A proline, on a loop just past a strand carrying two phenylalanines, was the landmark of this site. It belonged to the target, a bacterial VOC domain-containing protein, and the binder was a helical miniprotein of 94 residues. All structures and binding changes described here were computed, not observed in experiments.

Target sequence: MREDGKIDYIEWPGGDLPATKAFYSAAFGWTFADYGPDYVAFEGQGTDGGFAKPQEGSSDRPLVILYAHDLEAMLDKVTAAGGVITAPIFSFPGGRRFHFTDPSGNELGVWSATGVE

Starting binder: SKEKKEAERILDLLWKLSDKLNEIEKKYKDNKDIMELLRKVRKILAKGGHVQDNLAFQKKTLKFVREVVKIFEEEKPDLYEKVKEKLKEFMKDQ

Here is the predicted structure of the unmutated complex.
């Protein structure tokens, strides 16, 4: 079971996905799942994650995604601690998420599998 | 456009599969081993449901989750191993 406040997923910008896969496979032994021509995923490399080809308006920085069972309570904790909410809670098939910036200006996400619908 | 209508149809189907997965998770909530597999399935669904504007990714996600739901609906004695194999196949991506 996922633990509250832990890193659960990292989404990286990826320019040349074949080259990126080849690099991480050769250097670190990573394996990947392809999700069409614009996304590759990895699992179990300390965390799960993926590389997504940049699109218009995409960030050029990694997005670290944390987990929370109670997304509303975690949003309150983040705000009380000095984080700034950049995307309020939104739903998608499979989960819910919000984004925030920490005091250093890094953008992160928090997702939950609960409260879908 | 055809692509826009197809993306909307797939998103609607992903939402319907999310509902079915909710019911399966409720049914198996006390089975630790099955819930571990369902946690991985839910994460795959969440990635496909959130990775916007990638129709190929959404189609691959839809196919996978639909197959897993079918395994659970059939309730065969080997469903754990079948779902485990589907997860392995999905990560290899042929």
């Amino acid at each position: 079971m996922r633990e509250d406040g832990k890193i659960d997923y990292i989404e990286w910008p990826g320019g040349d996905l074949p080259a990126t896969k080849a690099f991480y496979s050769a250097a670190f032994g990573w394996t990947f799942a392809d999700y069409g021509p614009d996304y590759v995923a990895f699992e179990g490399q300390g965390t799960d994650g993926g590389f997504a080809k940049p699109q218009e308006g995409s960030s050029d920085r990694p997005l670290v995604i944390l987990y929370a069972h109670d997304l509303e309570a975690m949003l309150d904790k983040v705000t009380a601690a000095g984080g700034v909410i950049t995307a309020p809670i939104f739903s998608f098939p499979g989960g819910r998420r919000f984004h925030f910036t920490d005091p250093s200006g890094n953008e992160l996400g928090v997702w939950s599998a609960t409260g879908v619908e | 456009s055809k692509e826009k209508k197809e993306a909307e149809r797939i998103l609607d189907l992903l939402w319907k599969l999310s509902d079915k997965l909710n019911e399966i998770e409720k049914k198996y909530k006390d089975n630790k081993d099955i819930m571990e597999l369902l946690r991985k399935v839910r994460k795959i669904l969440a990635k496909g449901g959130h990775v916007q504007d990638n129709l190929a990714f959404q189609k691959k996600t839809l196919k996978f989750v639909r197959e897993v739901v079918k395994i659970f609906e059939e309730e065969k004695p080997d469903l754990y191993e079948k779902v485990k194999e589907k997860l392995k196949e999905f990560m290899k991506d042929q």

At the start, the binder's Leu11, Leu14, Trp15 and Leu45 gathered around that proline, the target's Pro93. Binder Lys43 formed salt bridges with the target's Asp8 and Asp48, and binder Phe57 lay against its Tyr35 and Tyr39. Every mutation was made in the binder and judged against the baseline, the best design up to that point.

## Mutant 1: W15F

W15F was predicted to bind far worse. Trp15, in the first helix, had covered the target's Ser91, Phe92 and Pro93, and the mutant could not be placed reliably. The smaller ring may have covered too little to anchor this version of the binder.

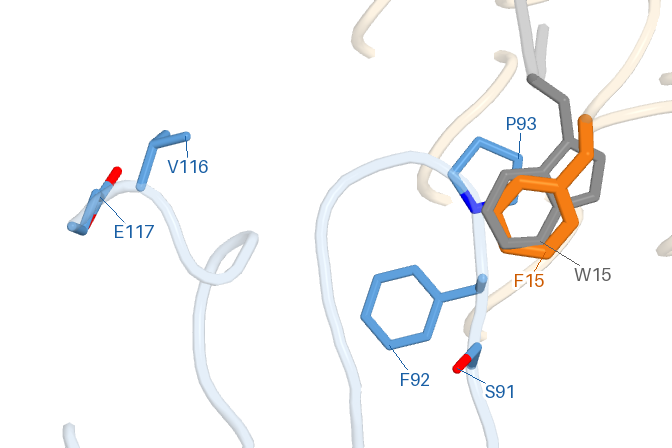
W15F by the target's Ser91, Phe92 and Pro93, with the old side chain gray, the new one orange and target residues blue. Throughout, dashed lines are the polar contacts of just the one model drawn; the text follows the consensus of the predictions, so the two can differ.

## Mutant 2: L45V

L45V brought a large predicted loss. Leu45, in the second helix, had rested on the target's Pro93 and Gly94, and with valine no dependable pose emerged. Valine is shorter and less suited to helices, so it may have fitted this loop poorly.

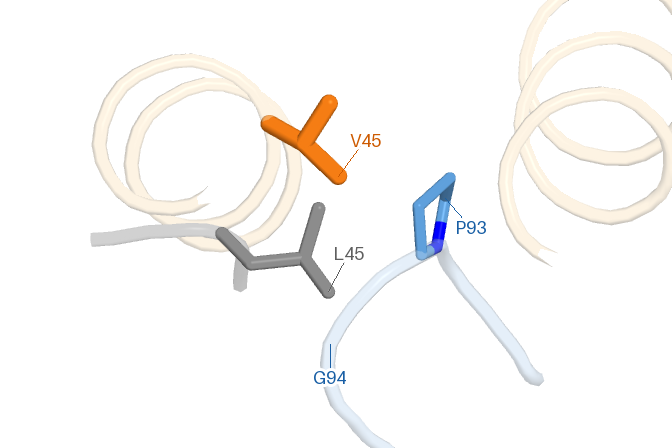
L45V beside the target's Pro93 and Gly94.

## Mutant 3: D53P

D53P was expected to reduce affinity. Binder Asp53, in a loop, had only grazed the target's Gln55, yet the mutant's placement was uncertain. So faint a contact explained little; proline may have distorted the loop.

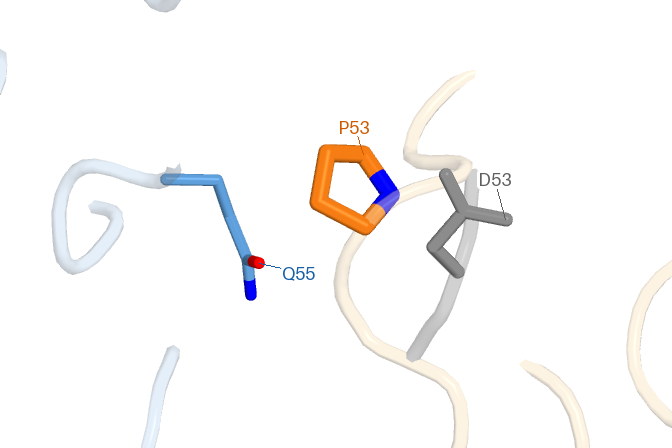
D53P near the target's Gln55.

## Mutant 4: A56E and F64H

Together, A56E and F64H were predicted to bind better, and they entered the baseline. Both lay in the third helix. Glu56 packed against the target's Pro37, which alanine had only brushed. Phe64 had lacked a steady partner, whereas His64 lay on the target's Tyr35 and hydrogen-bonded to its Asp34 backbone, something phenylalanine's ring cannot do. Binder Ile44 and Lys47 also reached Tyr35. Neither mutation could be credited separately.

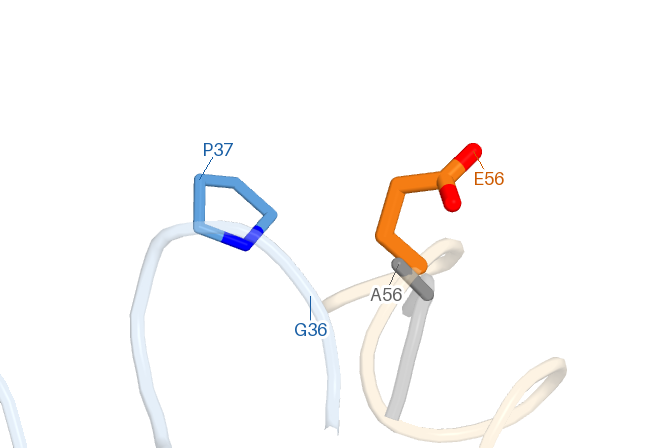
A56E beside the target's Gly36 and Pro37.

## Mutant 5: R39V and L45F

The R39V and L45F mutant was expected to be a much weaker binder. In the second helix, Val39 largely gave up arginine's packing and backbone hydrogen bond with the target's Arg2, though it removed a like-charge pairing. Phe45 added the target's Phe92 to leucine's contacts, but binder Ser18 lost a hydrogen bond and Lys60 a salt bridge. Either mutation could have been responsible.

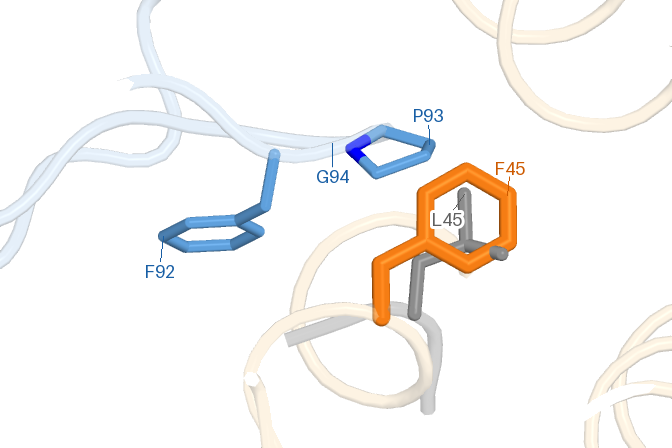
L45F against the target's Phe92, Pro93 and Gly94.

## Mutant 6: A46R

A46R gave a predicted loss. Ala46, in the second helix, had nestled against the target's Phe92 and Trp111. Arginine kept Trp111 and formed salt bridges with the target's Asp8 and Asp48, but approached its positive Arg2, from which binder Arg39 withdrew. The new bridges apparently did not offset these changes.

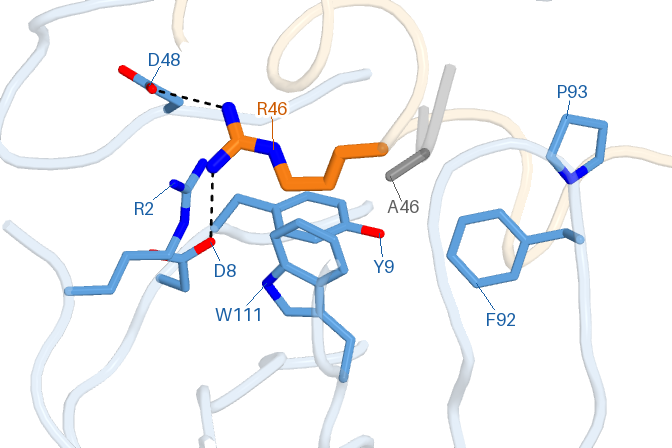
A46R among the target's Arg2, Asp8, Asp48, Phe92 and Trp111.

## Mutant 7: R42H and F57W

Combining R42H with F57W was expected to reduce affinity sharply. His42, in the second helix, hydrogen-bonded to the backbone of the target's Gly94, where arginine had packed. Trp57, in the third, kept the target's Tyr35 but lost its Tyr39. Binder Lys60 and His64 also lost their bonds to the target's Asp34, so the larger ring may have disturbed that edge, although it was not tested alone.

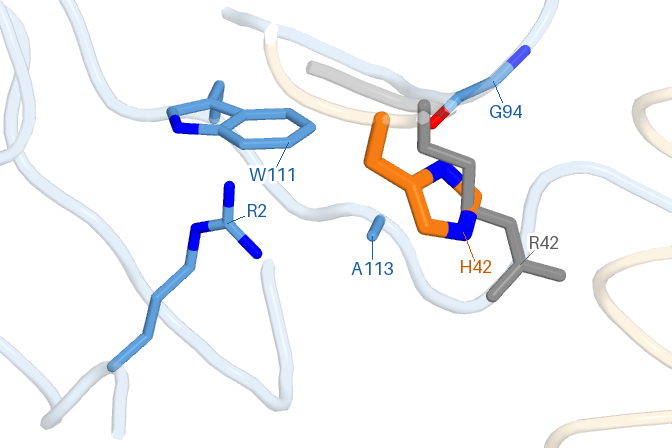
R42H near the target's Gly94 and Ala113.

## Mutant 8: W15F and V51F

W15F with V51F was expected to enhance affinity, and both were carried forward. Phe15 kept tryptophan's contacts with the target's Ser91, Phe92 and Pro93. In the binder's loop, Val51 had no steady partner by then, while Phe51 spread across the target's Asp38, Tyr39, Ala52 and Gln55. Binder Glu25 and Arg42 also engaged the target's Val116. Given mutant 1, the new loop ring seemed the likelier source of the gain, but the baseline had changed in between.

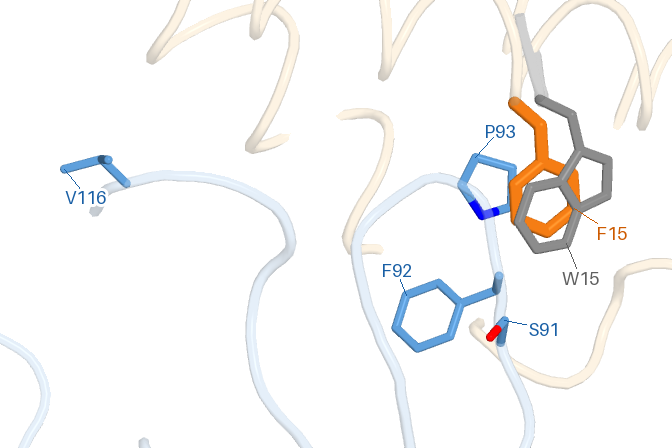
W15F over the target's Ser91, Phe92 and Pro93.

## Mutant 9: L45M and G49Y

L45M plus G49Y was predicted to bind much worse, and no trustworthy pose was found. Leu45 had packed on the target's Pro93 and shared a backbone hydrogen bond with its Gly94. The binder's loop residue Gly49 had skimmed the target's Glu11, Phe90, Phe92 and Arg97. Tyrosine may have lacked room there, or flexible methionine may have fitted less well than leucine.

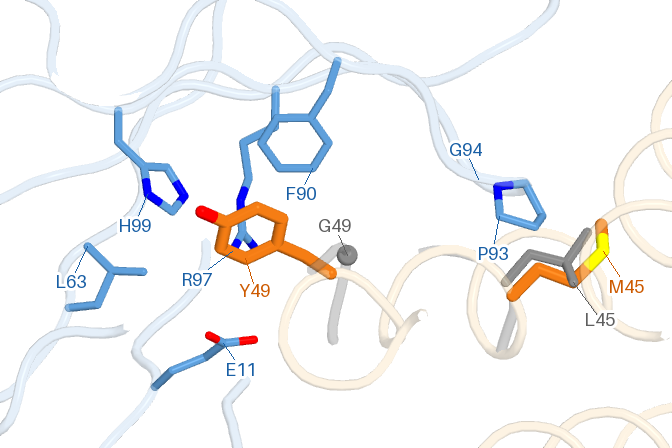
G49Y and L45M laid onto the earlier design's pose, near the target's Glu11, Phe90, Pro93, Gly94 and Arg97.

## Mutant 10: F51S

F51S produced a large predicted loss. Phe51 had spanned the target's Asp38, Tyr39, Ala52 and Gln55, and with serine the binder's position became uncertain. Losing that broad packing probably mattered in this version of the loop.

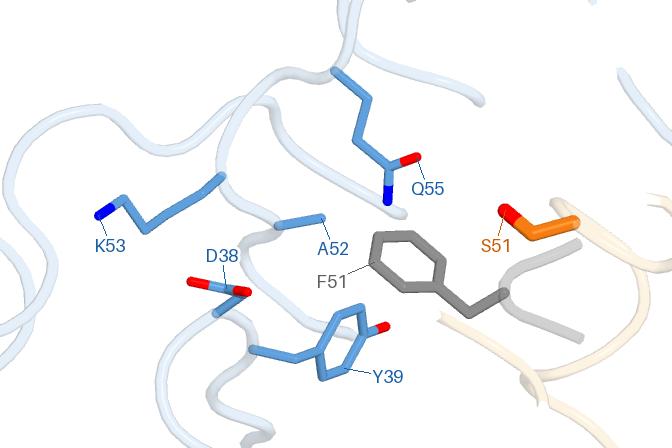
F51S by the target's Asp38, Tyr39, Ala52 and Gln55.

## Mutant 11: H50G and F51N

H50G with F51N was predicted to bind about as well as the baseline, which stayed in place. Gly50 gave up histidine's hydrogen bonds to the target's Glu11 and Arg97 and its packing on the target's Phe90. Asn51 merely brushed the target's Tyr39, while binder Lys47 gained its Tyr9. The contacts did not explain this tolerance, but a ring at position 51 was evidently not always required.

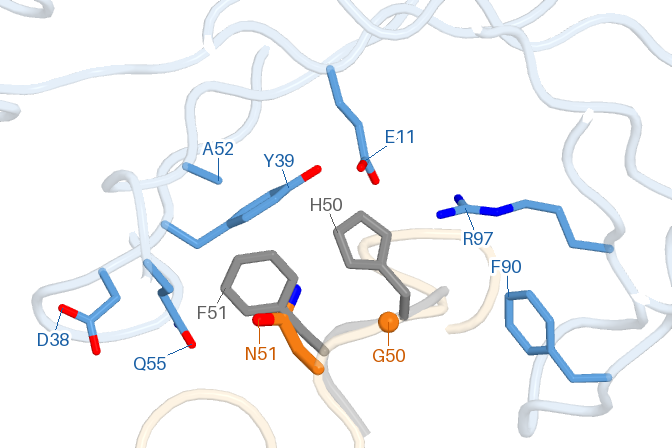
F51N and H50G near the target's Glu11, Tyr39, Phe90 and Arg97.

## Mutant 12: A46R

On this baseline, A46R left predicted affinity essentially unchanged and was not kept. Like alanine, arginine packed on the target's Trp111. It again approached the target's Arg2, now without salt bridges, and binder Glu25 and Arg42 let go of the target's Val116. Why it cost less than in mutant 6 was unclear.

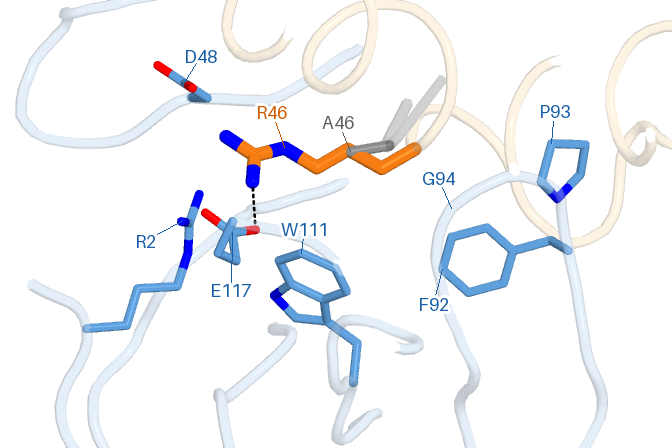
A46R near the target's Arg2, Asp48 and Trp111.

## Mutant 13: I44T and E56Q

I44T and E56Q together were expected to make a far weaker binder. Ile44, in the second helix, had packed on the target's Tyr35, and the smaller, polar threonine held no steady contact. Gln56 lay on the target's Gly36 instead of Pro37, and the whole binder shifted. Lost hydrophobic packing was a plausible cause, though not an isolated one.

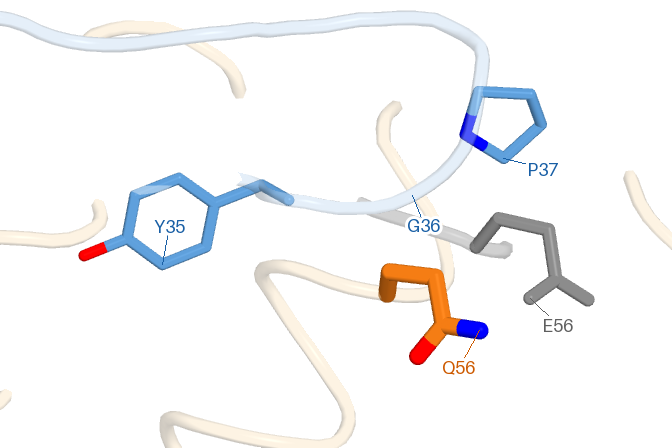
E56Q beside the target's Tyr35, Gly36 and Pro37.

## Mutant 14: R42Y and I44W

A large loss was predicted for R42Y with I44W. Tyr42 traded arginine's hydrogen bond to the target's Val116 backbone for packing on its Thr114 and Gly115. Despite its size, Trp44 scarcely reached the target's Tyr35, and binder Lys43 lost its salt bridge to the target's Asp48. With mutant 13, this suggested that shape mattered at position 44, though both tests included a second mutation.

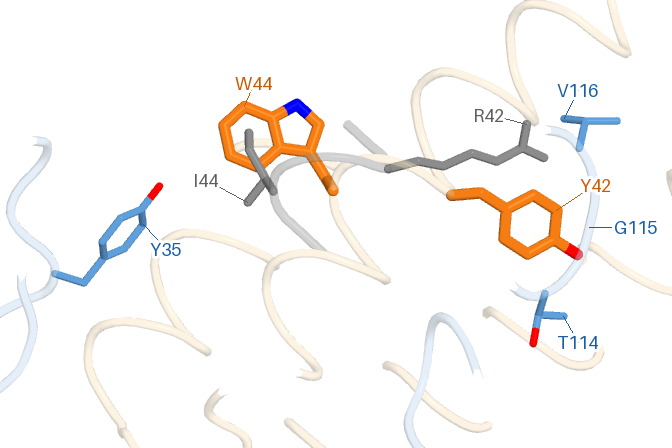
R42Y and I44W by the target's Tyr35, Thr114, Gly115 and Val116.

## Mutant 15: K60A

K60A was predicted to bind better and became the baseline. In the third helix, alanine packed on the target's Tyr35 just as lysine had, so the contacts did not account for the gain. A small, helix-favoring residue may have offered that packing without confining a long, charged chain.

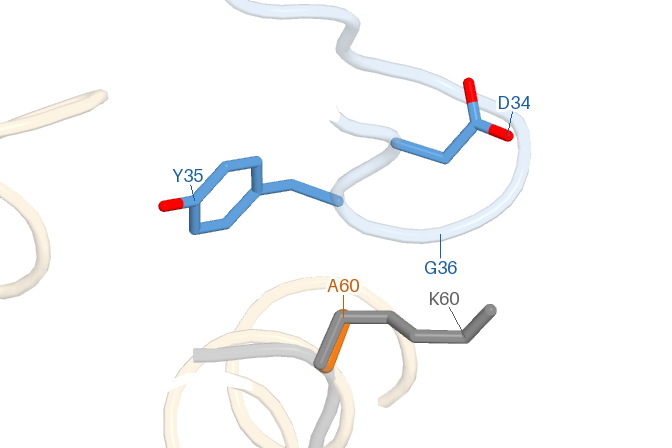
K60A beside the target's Asp34, Tyr35 and Gly36.

## Mutant 16: N54T

N54T was expected to reduce affinity. The binder's loop residue Asn54 had hydrogen-bonded to the target's Asp38 and Gln55, while threonine found no lasting partner. Nearby, binder Gln52 lost its bond to the target's Ser91 backbone. Threonine's hydroxyl probably could not match the reach of the amide.

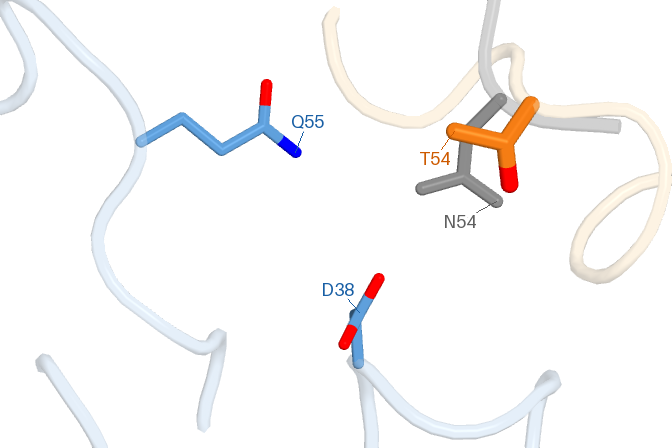
N54T near the target's Asp38 and Gln55.

## Mutant 17: K47A

K47A was predicted to bind worse. From the binder's loop, Lys47 had packed on the target's Tyr35 and Ala41 and formed a salt bridge with its Glu43. Alanine retained only Tyr35. Lysine's length and charge both seemed useful here, and a hydrogen bond gained by binder His50 did not compensate.

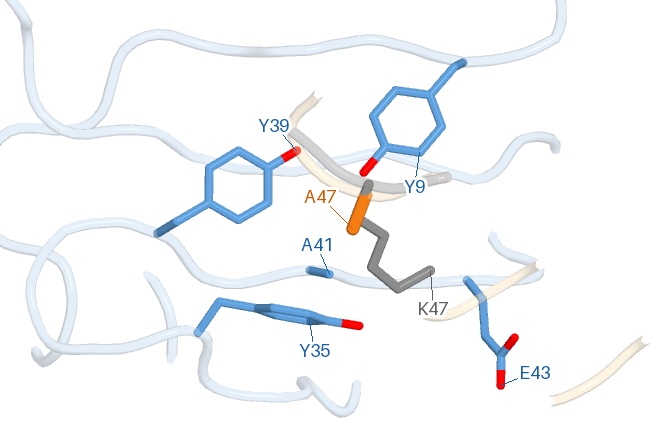
K47A among the target's Tyr35, Ala41 and Glu43.

## Mutant 18: F57L

F57L was expected to be a weaker binder. Leucine still touched the target's Tyr35 and Tyr39, but binder Leu45 lost its backbone hydrogen bond to the target's Gly94. Phenylalanine's flat ring may have fitted the two tyrosines more closely.

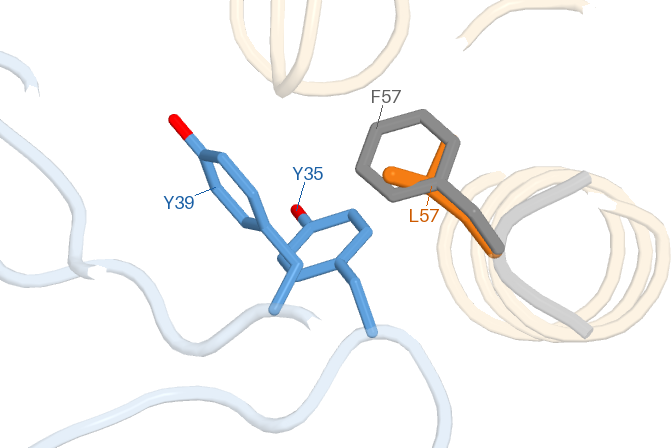
F57L against the target's Tyr35 and Tyr39.

## What the target wanted

The best design was mutant 15, which carried W15F, V51F, A56E, K60A and F64H. It was predicted to bind far better than the starting binder, with a confidently modelled interface.

Final binder: SKEKKEAERILDLLFKLSDKLNEIEKKYKDNKDIMELLRKVRKILAKGGHFQDNLEFQKATLKHVREVVKIFEEEKPDLYEKVKEKLKEFMKDQ

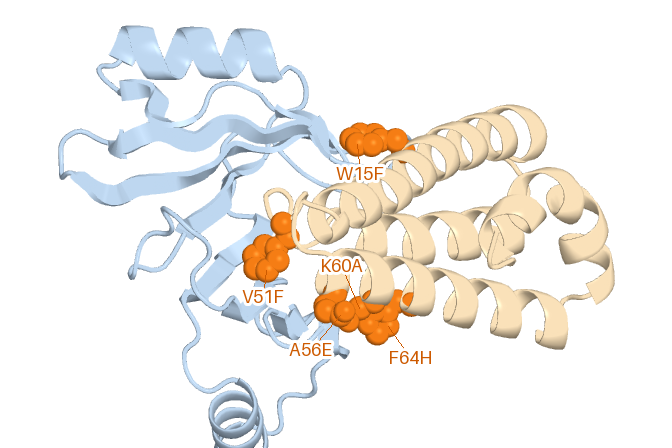
The final complex, with the target pale blue, the binder pale orange and side chains that differ from the start as orange spheres.

The predictions favored hydrophobic cover on two target patches. Around Pro93, this came from binder Leu11, Leu14, Leu45 and an aromatic residue at 15, where phenylalanine succeeded only in the design that also gained Phe51. Around the target's Tyr35 and Tyr39, they favored binder Ile44, Phe51, Phe57 and a small Ala60, with Glu56 and His64 supported as a pair.

Among polar contacts, the predictions favored a long positive side chain at binder position 47, facing the target's Glu43, and an amide at 54, facing its Asp38 and Gln55. They argued against proline at binder position 53, serine at 51 and leucine at 57, and found no benefit in arginine at 46. Every mutant that replaced binder Arg42, Ile44, Leu45 or Gly49 was predicted to bind far worse, although only L45V was tested alone.